The target is an antitoxin VbhA domain-containing protein from Hymenobacter.

Target sequence: MAYDTRFGPSAQTPEQRARVLVQMQAAVPRLKTKATAVARQLYARYVAGELSWLDVHEALQATT

The starting design is a 94-residue minibinder: KKEKKLFKSLKKFLKNAAEDPELSEEDLVDIIEFIYFSMQDFVKKNGDKKYFKKMLKYIKKFIGKHKFSPSIYKELKNILPEMEEFLEEIEELD

The two are predicted to dock like this:
């Protein structure tokens, strides 16, 4: 029996996460135009569902 | 000026996201976290807390009007105390 991510607060698809990220970047353009290589990898992991947005934020603060 | 533009942009983002049928309640939580972090970072750099206070007020109203499921509402209740705690910290610097 496979785990179904539709049954929880984390029930998001990669397409939904990518759509959210694009809109974040539109709202705060520097998120895209000033993104480091590390930041872009973290954003990709957010889209893949590997990281929450909180995880991305905390990881970015740790690399300051 | 810059903080007002950021505030308006983020407020519009949340409004548009709430009306987007392809976004879930979980997506809205991510957006609210993003807005909080963006406003927090701005206050840390500039010290101007006027629009952070306005954003907190807007988010409280949004959460109250947008009928989130109980599990999502629990997640959002964690964000609001953090925002208020941050506001208290920056007000002590005045």

The site is mostly helical. Target residues M24, A27, V28, L31, W53 and L54 offer a hydrophobic surface, alongside the more polar Q12, Q16, R19, Y46 and H57. The binder meets it mainly with its first two helices and the loop between them. All structures here are predicted, and every binding outcome is inferred from them, not measured.

Each round mutates the parent, the best binder so far, and is judged against it.

## Round 1: positions 23 and 38

The mutations are L to Y at position 23, in the loop, and S to T at position 38, in helix 2. L23 rests against target R19, while S38 grazes target V28.

Predicted affinity increases, and this variant becomes the parent. Y23 reaches target V20 as well as R19, T38 remains marginal, and binder D30 gains a salt bridge to target R6 as binder D20 loses one to R19. The larger ring may bury more surface, but neither mutation is tested alone.

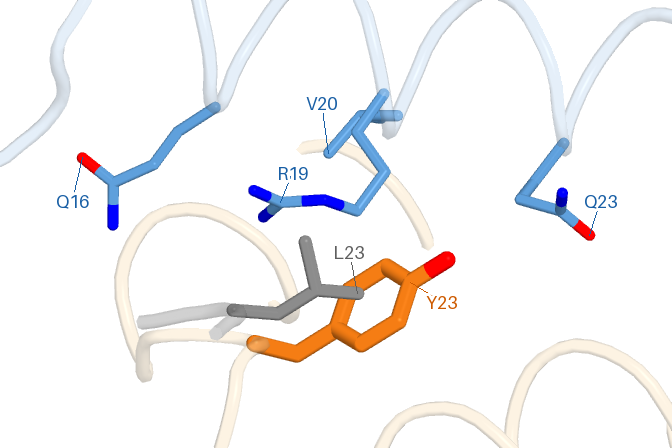
L to Y at position 23 (old side chain gray, new orange), with target Q16, R19, V20 and Q23 in blue. Throughout, dashed lines are the polar contacts of just the one model drawn; only those that persist from model to model count as bonds in the text.

## Round 2: positions 6, 33, 37 and 40

This round combines L to W at position 6, E to W at 33, F to Q at 37 and Q to L at 40. F37, in helix 2, lies against target W53, L54 and H57. The others only skim the target: L6 at V28, E33 at W53 and L54, and Q40 at H57.

The variant is expected to be a far weaker binder and is dropped. No reliable pose emerges. Losing the F37 ring or crowding in two tryptophans could be responsible.

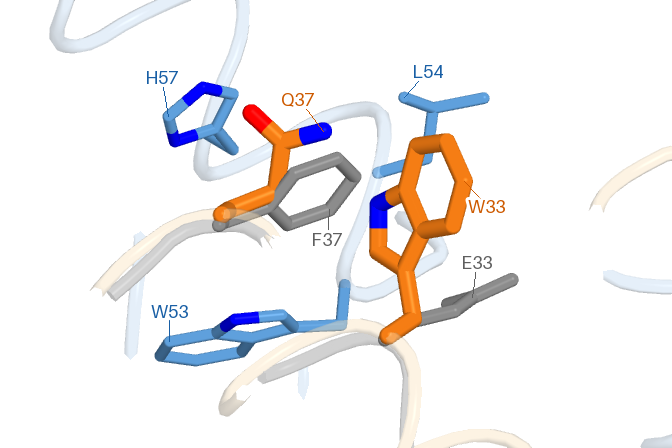
F to Q at 37 and E to W at 33, overlaid on the parent's pose beside target W53, L54 and H57.

## Round 3: position 33

E to Y at position 33 replaces a helix 2 glutamate that brushes target W53 and L54.

Predicted affinity is essentially unchanged, so the parent stays. Y33 settles against target L54, but binder S9 and F13 lose contact with target A27, perhaps cancelling the gain.

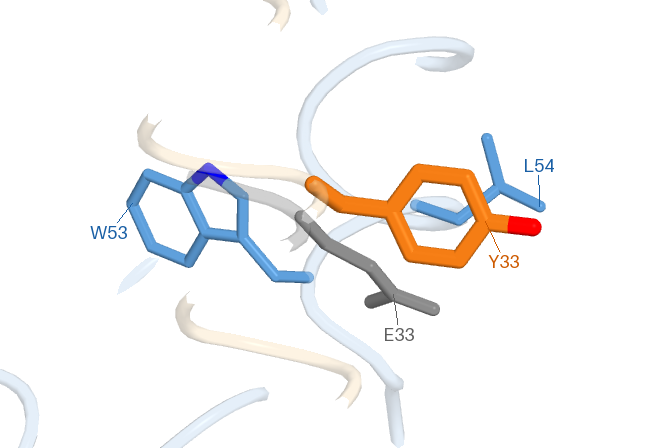
E to Y at 33, with target W53 and L54.

## Round 4: position 80

L to I at position 80 alters a helix 4 residue with no lasting target contact.

The prediction hardly moves, and the parent is kept. Isoleucine also stays off the interface, which probably explains why.

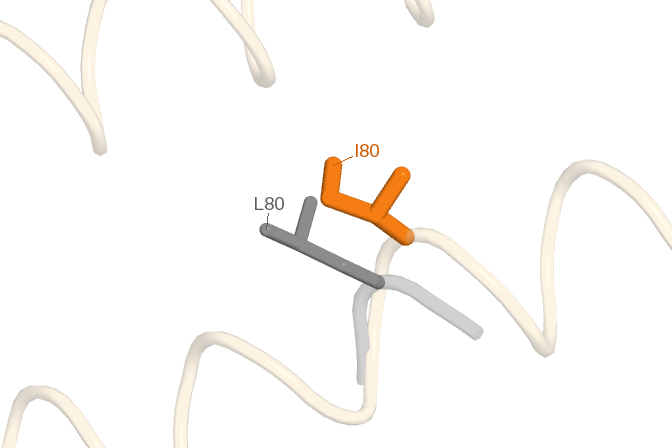
L to I at 80, with no target residue nearby.

## Round 5: positions 13, 33, 34 and 75

The mutations are F to V at position 13, E to L at 33, F to L at 34 and E to F at 75. F13, in helix 1, covers target Q23, M24 and A27, and F34, in helix 2, sits among target M24, V28, L31 and W53. E33 skims target W53 and L54, while E75 leans on target R6.

Predicted affinity decreases, and the set is discarded. The pose shifts, with L33 meeting target L54 and F75 meeting target Y3 and L54. V13 scarcely reaches its partners, and L34 keeps only M24 and W53. Shrinking two rings together may cost more than the new contacts repay.

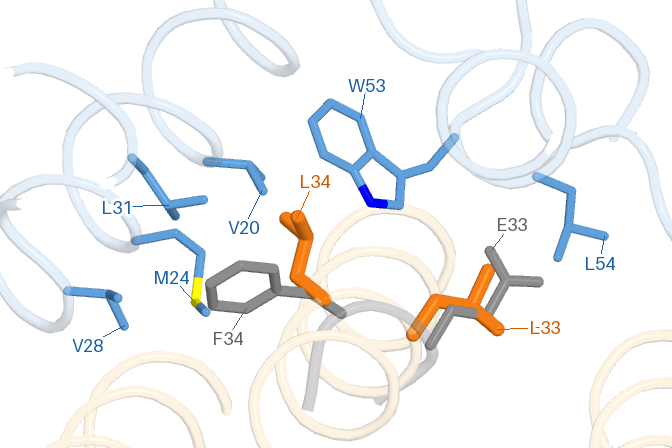
F to L at 34 and E to L at 33, with target V20, M24, V28, L31, W53 and L54.

## Round 6: position 29

V to A at position 29 trims a helix 2 residue that grazes target R6.

Expected binding is similar, and the parent stands. Alanine grazes R6 too, suggesting that valine's extra carbons contribute little.

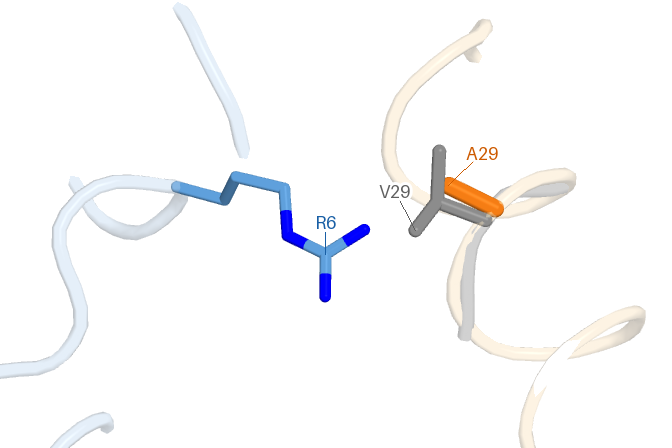
V to A at 29, with target R6.

## Round 7: position 27

D to Y at position 27 replaces a helix 2 aspartate that hydrogen-bonds to target Q12 and touches V20.

Predicted affinity decreases sharply, so D27 stays. The tyrosine contacts target Q12, Q16 and V20 and hydrogen-bonds to Q16 and the backbone of A11 and T13. However, binder D30 loses its links to target R6 and Q12. The bulky ring may disrupt the polar network despite making contacts of its own.

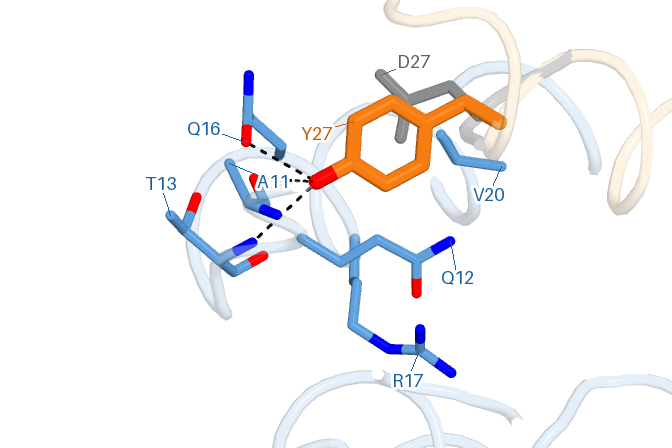
D to Y at 27, with target A11, Q12, T13, Q16, R17 and V20.

## Round 8: positions 6, 13, 33 and 42

Here L to Y at position 6 joins F to L at 13, E to Y at 33 and F to E at 42. L6 brushes target V28, F13 covers target Q23, M24 and A27, E33 skims target W53 and L54, and F42 has no stable partner.

This variant is expected to be a stronger binder and becomes the parent. Y6 lies against target V28 and R30 and hydrogen-bonds to that arginine, which also forms a salt bridge with binder E42. L13 keeps the old contacts, and Y33 meets target L54. Engaging R30 from two helices plausibly helps, though no single mutation can take the credit.

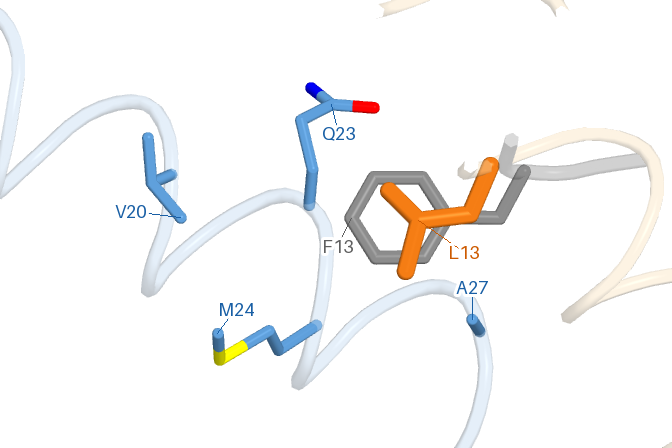
F to L at 13, with target V20, Q23, M24 and A27.

## Round 9: positions 30 and 34

D to W at position 30 accompanies F to L at 34, both in helix 2. D30 nestles against target Y46 and W53, hydrogen-bonding to the former and to the latter's backbone. F34 contacts target M24, V28, L31 and W53.

Predicted affinity decreases steeply, and both are rejected. There is no dependable pose to inspect, but tryptophan is much larger than aspartate and cannot accept its hydrogen bonds, a possible cause.

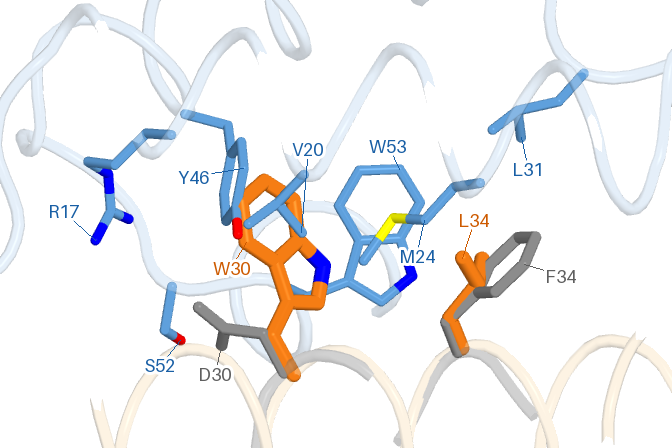
D to W at 30 and F to L at 34, overlaid on the parent's pose near target M24, L31, Y46 and W53.

## Round 10: position 33

Y to D at position 33 removes the ring resting on target L54.

A weaker binder is expected, so Y33 remains. Aspartate hardly reaches target W53 and L54, and binder D30 loses its bond to the W53 backbone. Since glutamate matches tyrosine in round 3, on an earlier parent, short reach may matter more than charge alone.

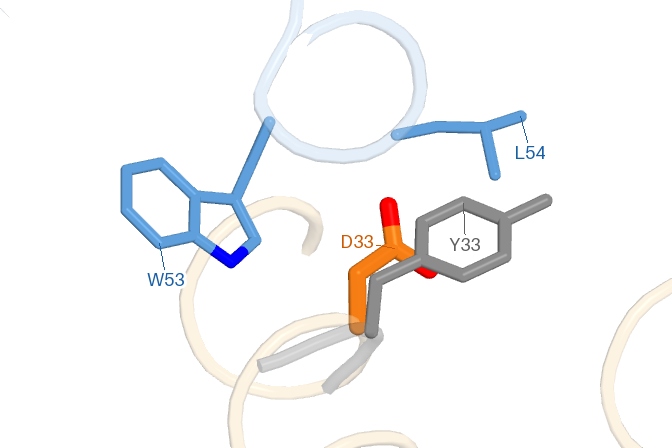
Y to D at 33, with target W53 and L54.

## Round 11: positions 27 and 37

D to N at position 27 is paired with F to L at 37. D27 engages target Q12 and V20, while F37 spans target W53, L54 and H57.

The pair brings a large decrease in predicted affinity and is dropped. N27 preserves the aspartate's contacts, whereas L37 loses target W53. Either that lost packing or the missing negative charge could be to blame.

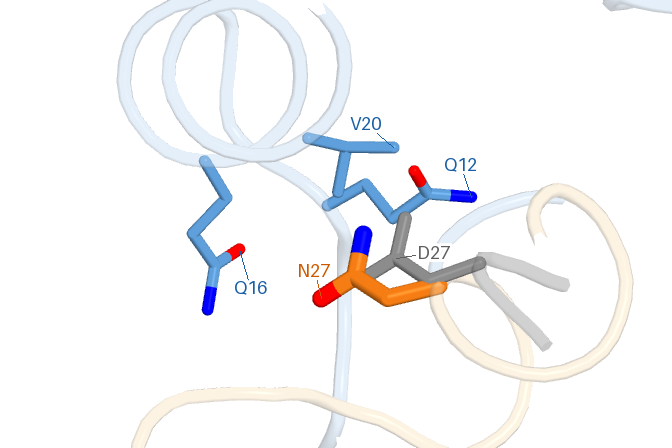
D to N at 27, with target Q12, Q16 and V20.

## Round 12: positions 22 and 34

E to D at position 22 shortens a loop residue salt-bridged to target R19. F to L at 34 replaces the ring among target M24, V28, L31 and W53.

Predicted affinity holds about level, and the parent is retained. D22 lacks the bridge but has a backbone hydrogen bond to target Q16, and L34 loses only L31. Leucine thus seems tolerable here, pointing suspicion in round 9 toward the tryptophan.

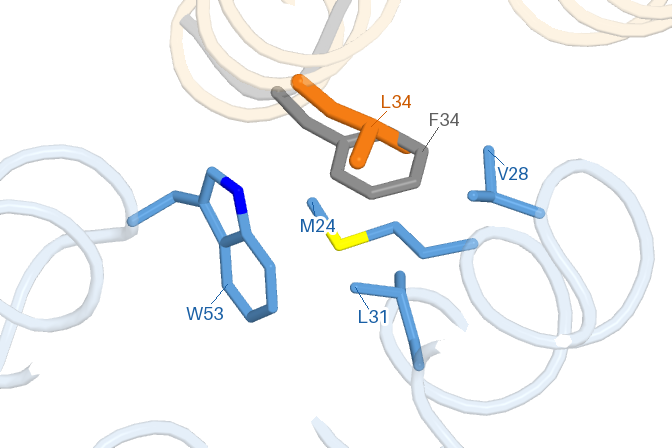
F to L at 34, with target M24, V28, L31 and W53.

## Round 13: position 58

Y to F at position 58 removes a hydroxyl from a helix 3 residue off the interface.

Expected binding is much the same, leaving the parent in place. Phenylalanine likewise finds no target partner.

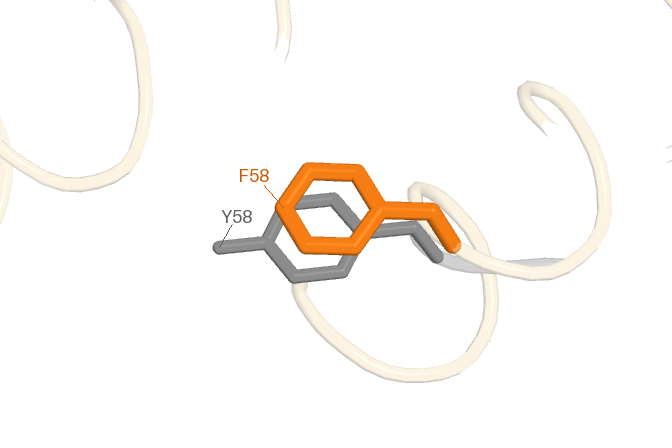
Y to F at 58, with no target residue nearby.

## Round 14: position 26

E to D at position 26 shortens a helix 2 residue that lightly touches target R6 and Q12.

Little changes in predicted affinity, and E26 stays. D26 contacts target S10, so this edge apparently accommodates either acid.

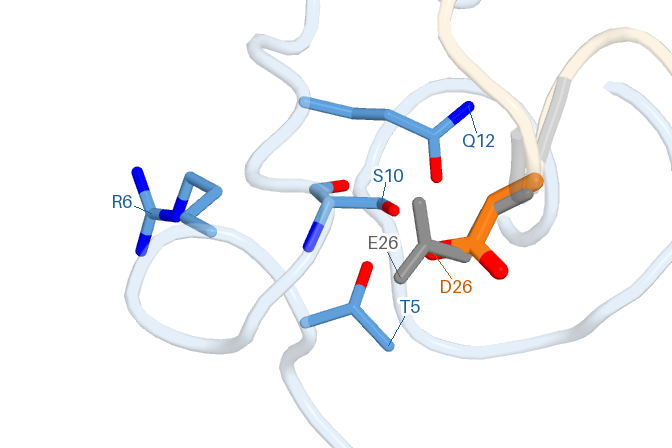
E to D at 26, with target T5, R6, S10 and Q12.

## Round 15: position 35

I to F at position 35 enlarges a helix 2 residue with no persistent target contact.

Predicted affinity increases, making this the parent. F35 has no persistent contact either. Binder L10 gains target A27, while binder S9 loses its hydrogen bond to A27 and binder L13 loses target M24. These contacts do not explain the gain; altered packing within the binder is one possibility.

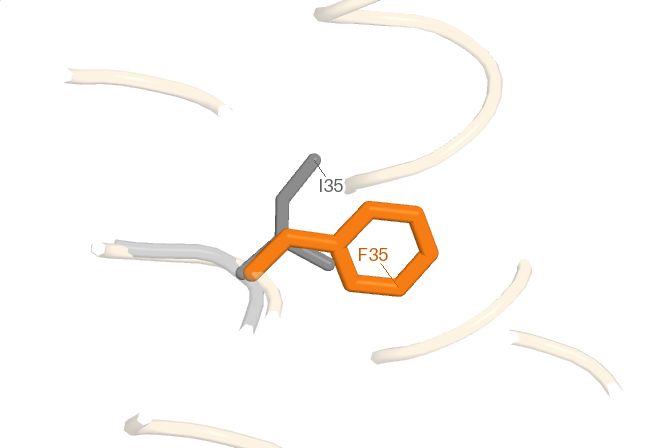
I to F at 35, with no target residue nearby.

## Round 16: positions 65 and 72

K to S at position 65, in helix 3, comes with I to T at 72, in helix 4. Neither residue consistently touches the target in this parent.

The variant is expected to bind about equally well and is not adopted. Both replacements also lack regular target contacts.

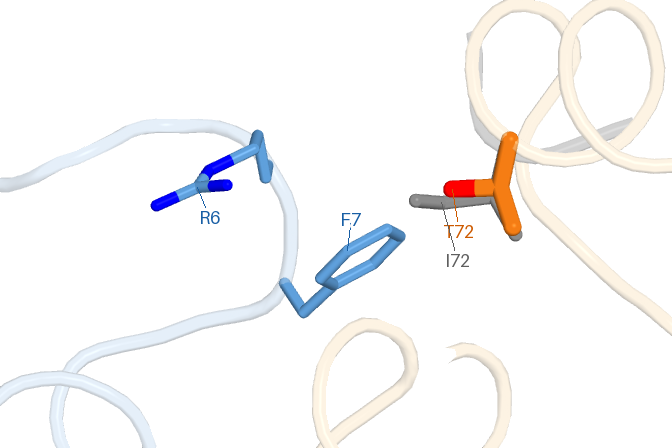
I to T at 72, with target R6 and F7.

## Round 17: position 37

F to I at position 37 replaces the ring spanning target W53, L54 and H57.

A much weaker binder is predicted, so F37 is kept. Isoleucine retains only H57. Together with the glutamine and leucine variants, this suggests that a broad aromatic ring is needed to cover all three.

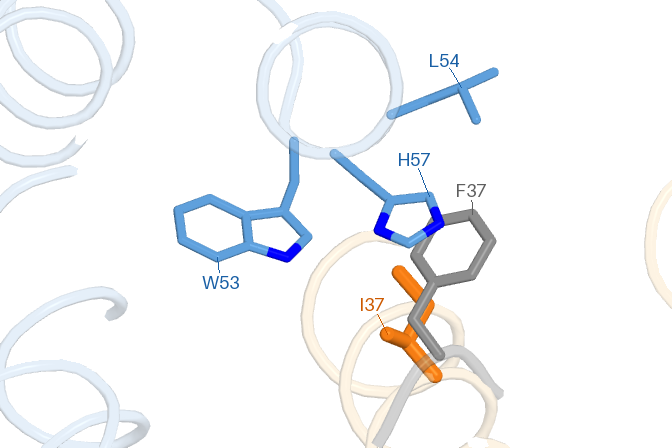
F to I at 37, with target W53, L54 and H57.

## Round 18: position 34

F to D at position 34 swaps the residue contacting target M24, V28, L31 and W53.

Predicted affinity decreases greatly, and the parent stands. No trustworthy pose is found, probably because burying a charge among hydrophobic side chains is costly.

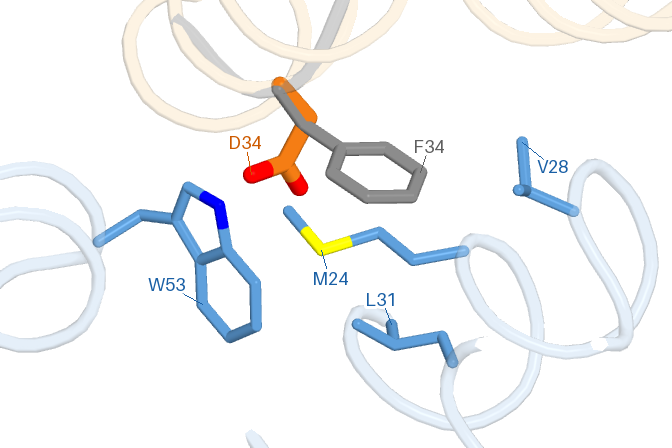
F to D at 34, overlaid on the parent's pose beside target M24, V28, L31 and W53.

## What the predictions favor

The best design comes from round 15 and is expected to be a far stronger binder than the start. It carries Y23 and T38 from round 1, Y6, L13, Y33 and E42 from round 8, and F35.

Final sequence: KKEKKYFKSLKKLLKNAAEDPEYSEEDLVDIIYFFYFTMQDEVKKNGDKKYFKKMLKYIKKFIGKHKFSPSIYKELKNILPEMEEFLEEIEELD

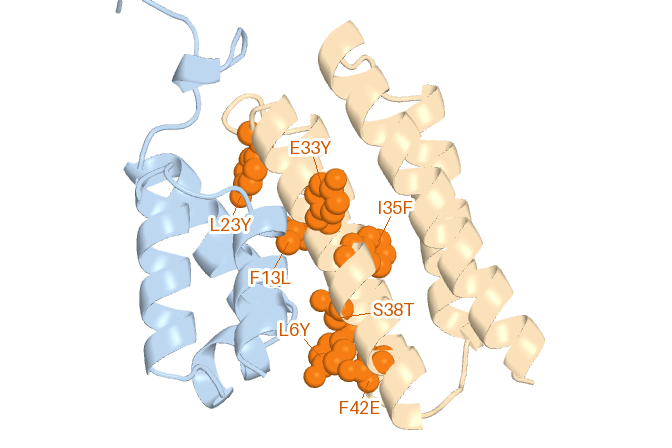
The final complex, with the target pale blue, the binder pale orange and mutated side chains as orange spheres.

Helix 2 carries the core of the interface. The predictions favor an aromatic ring at binder position 37, across target W53, L54 and H57, and a large hydrophobic residue at 34, where leucine appears acceptable. They favor aspartates at 27 and 30 for hydrogen bonds to target Q12, Q16, Y46 and the W53 backbone.

Around that core, the favored combinations put binder Y23 against target V20 and binder Y6 and E42 against target R30. Phenylalanine at 35 improves the prediction, apparently indirectly. The changes to avoid are bulky rings at 27 or 30, aspartate at 33 or 34, and loss of the ring at 37.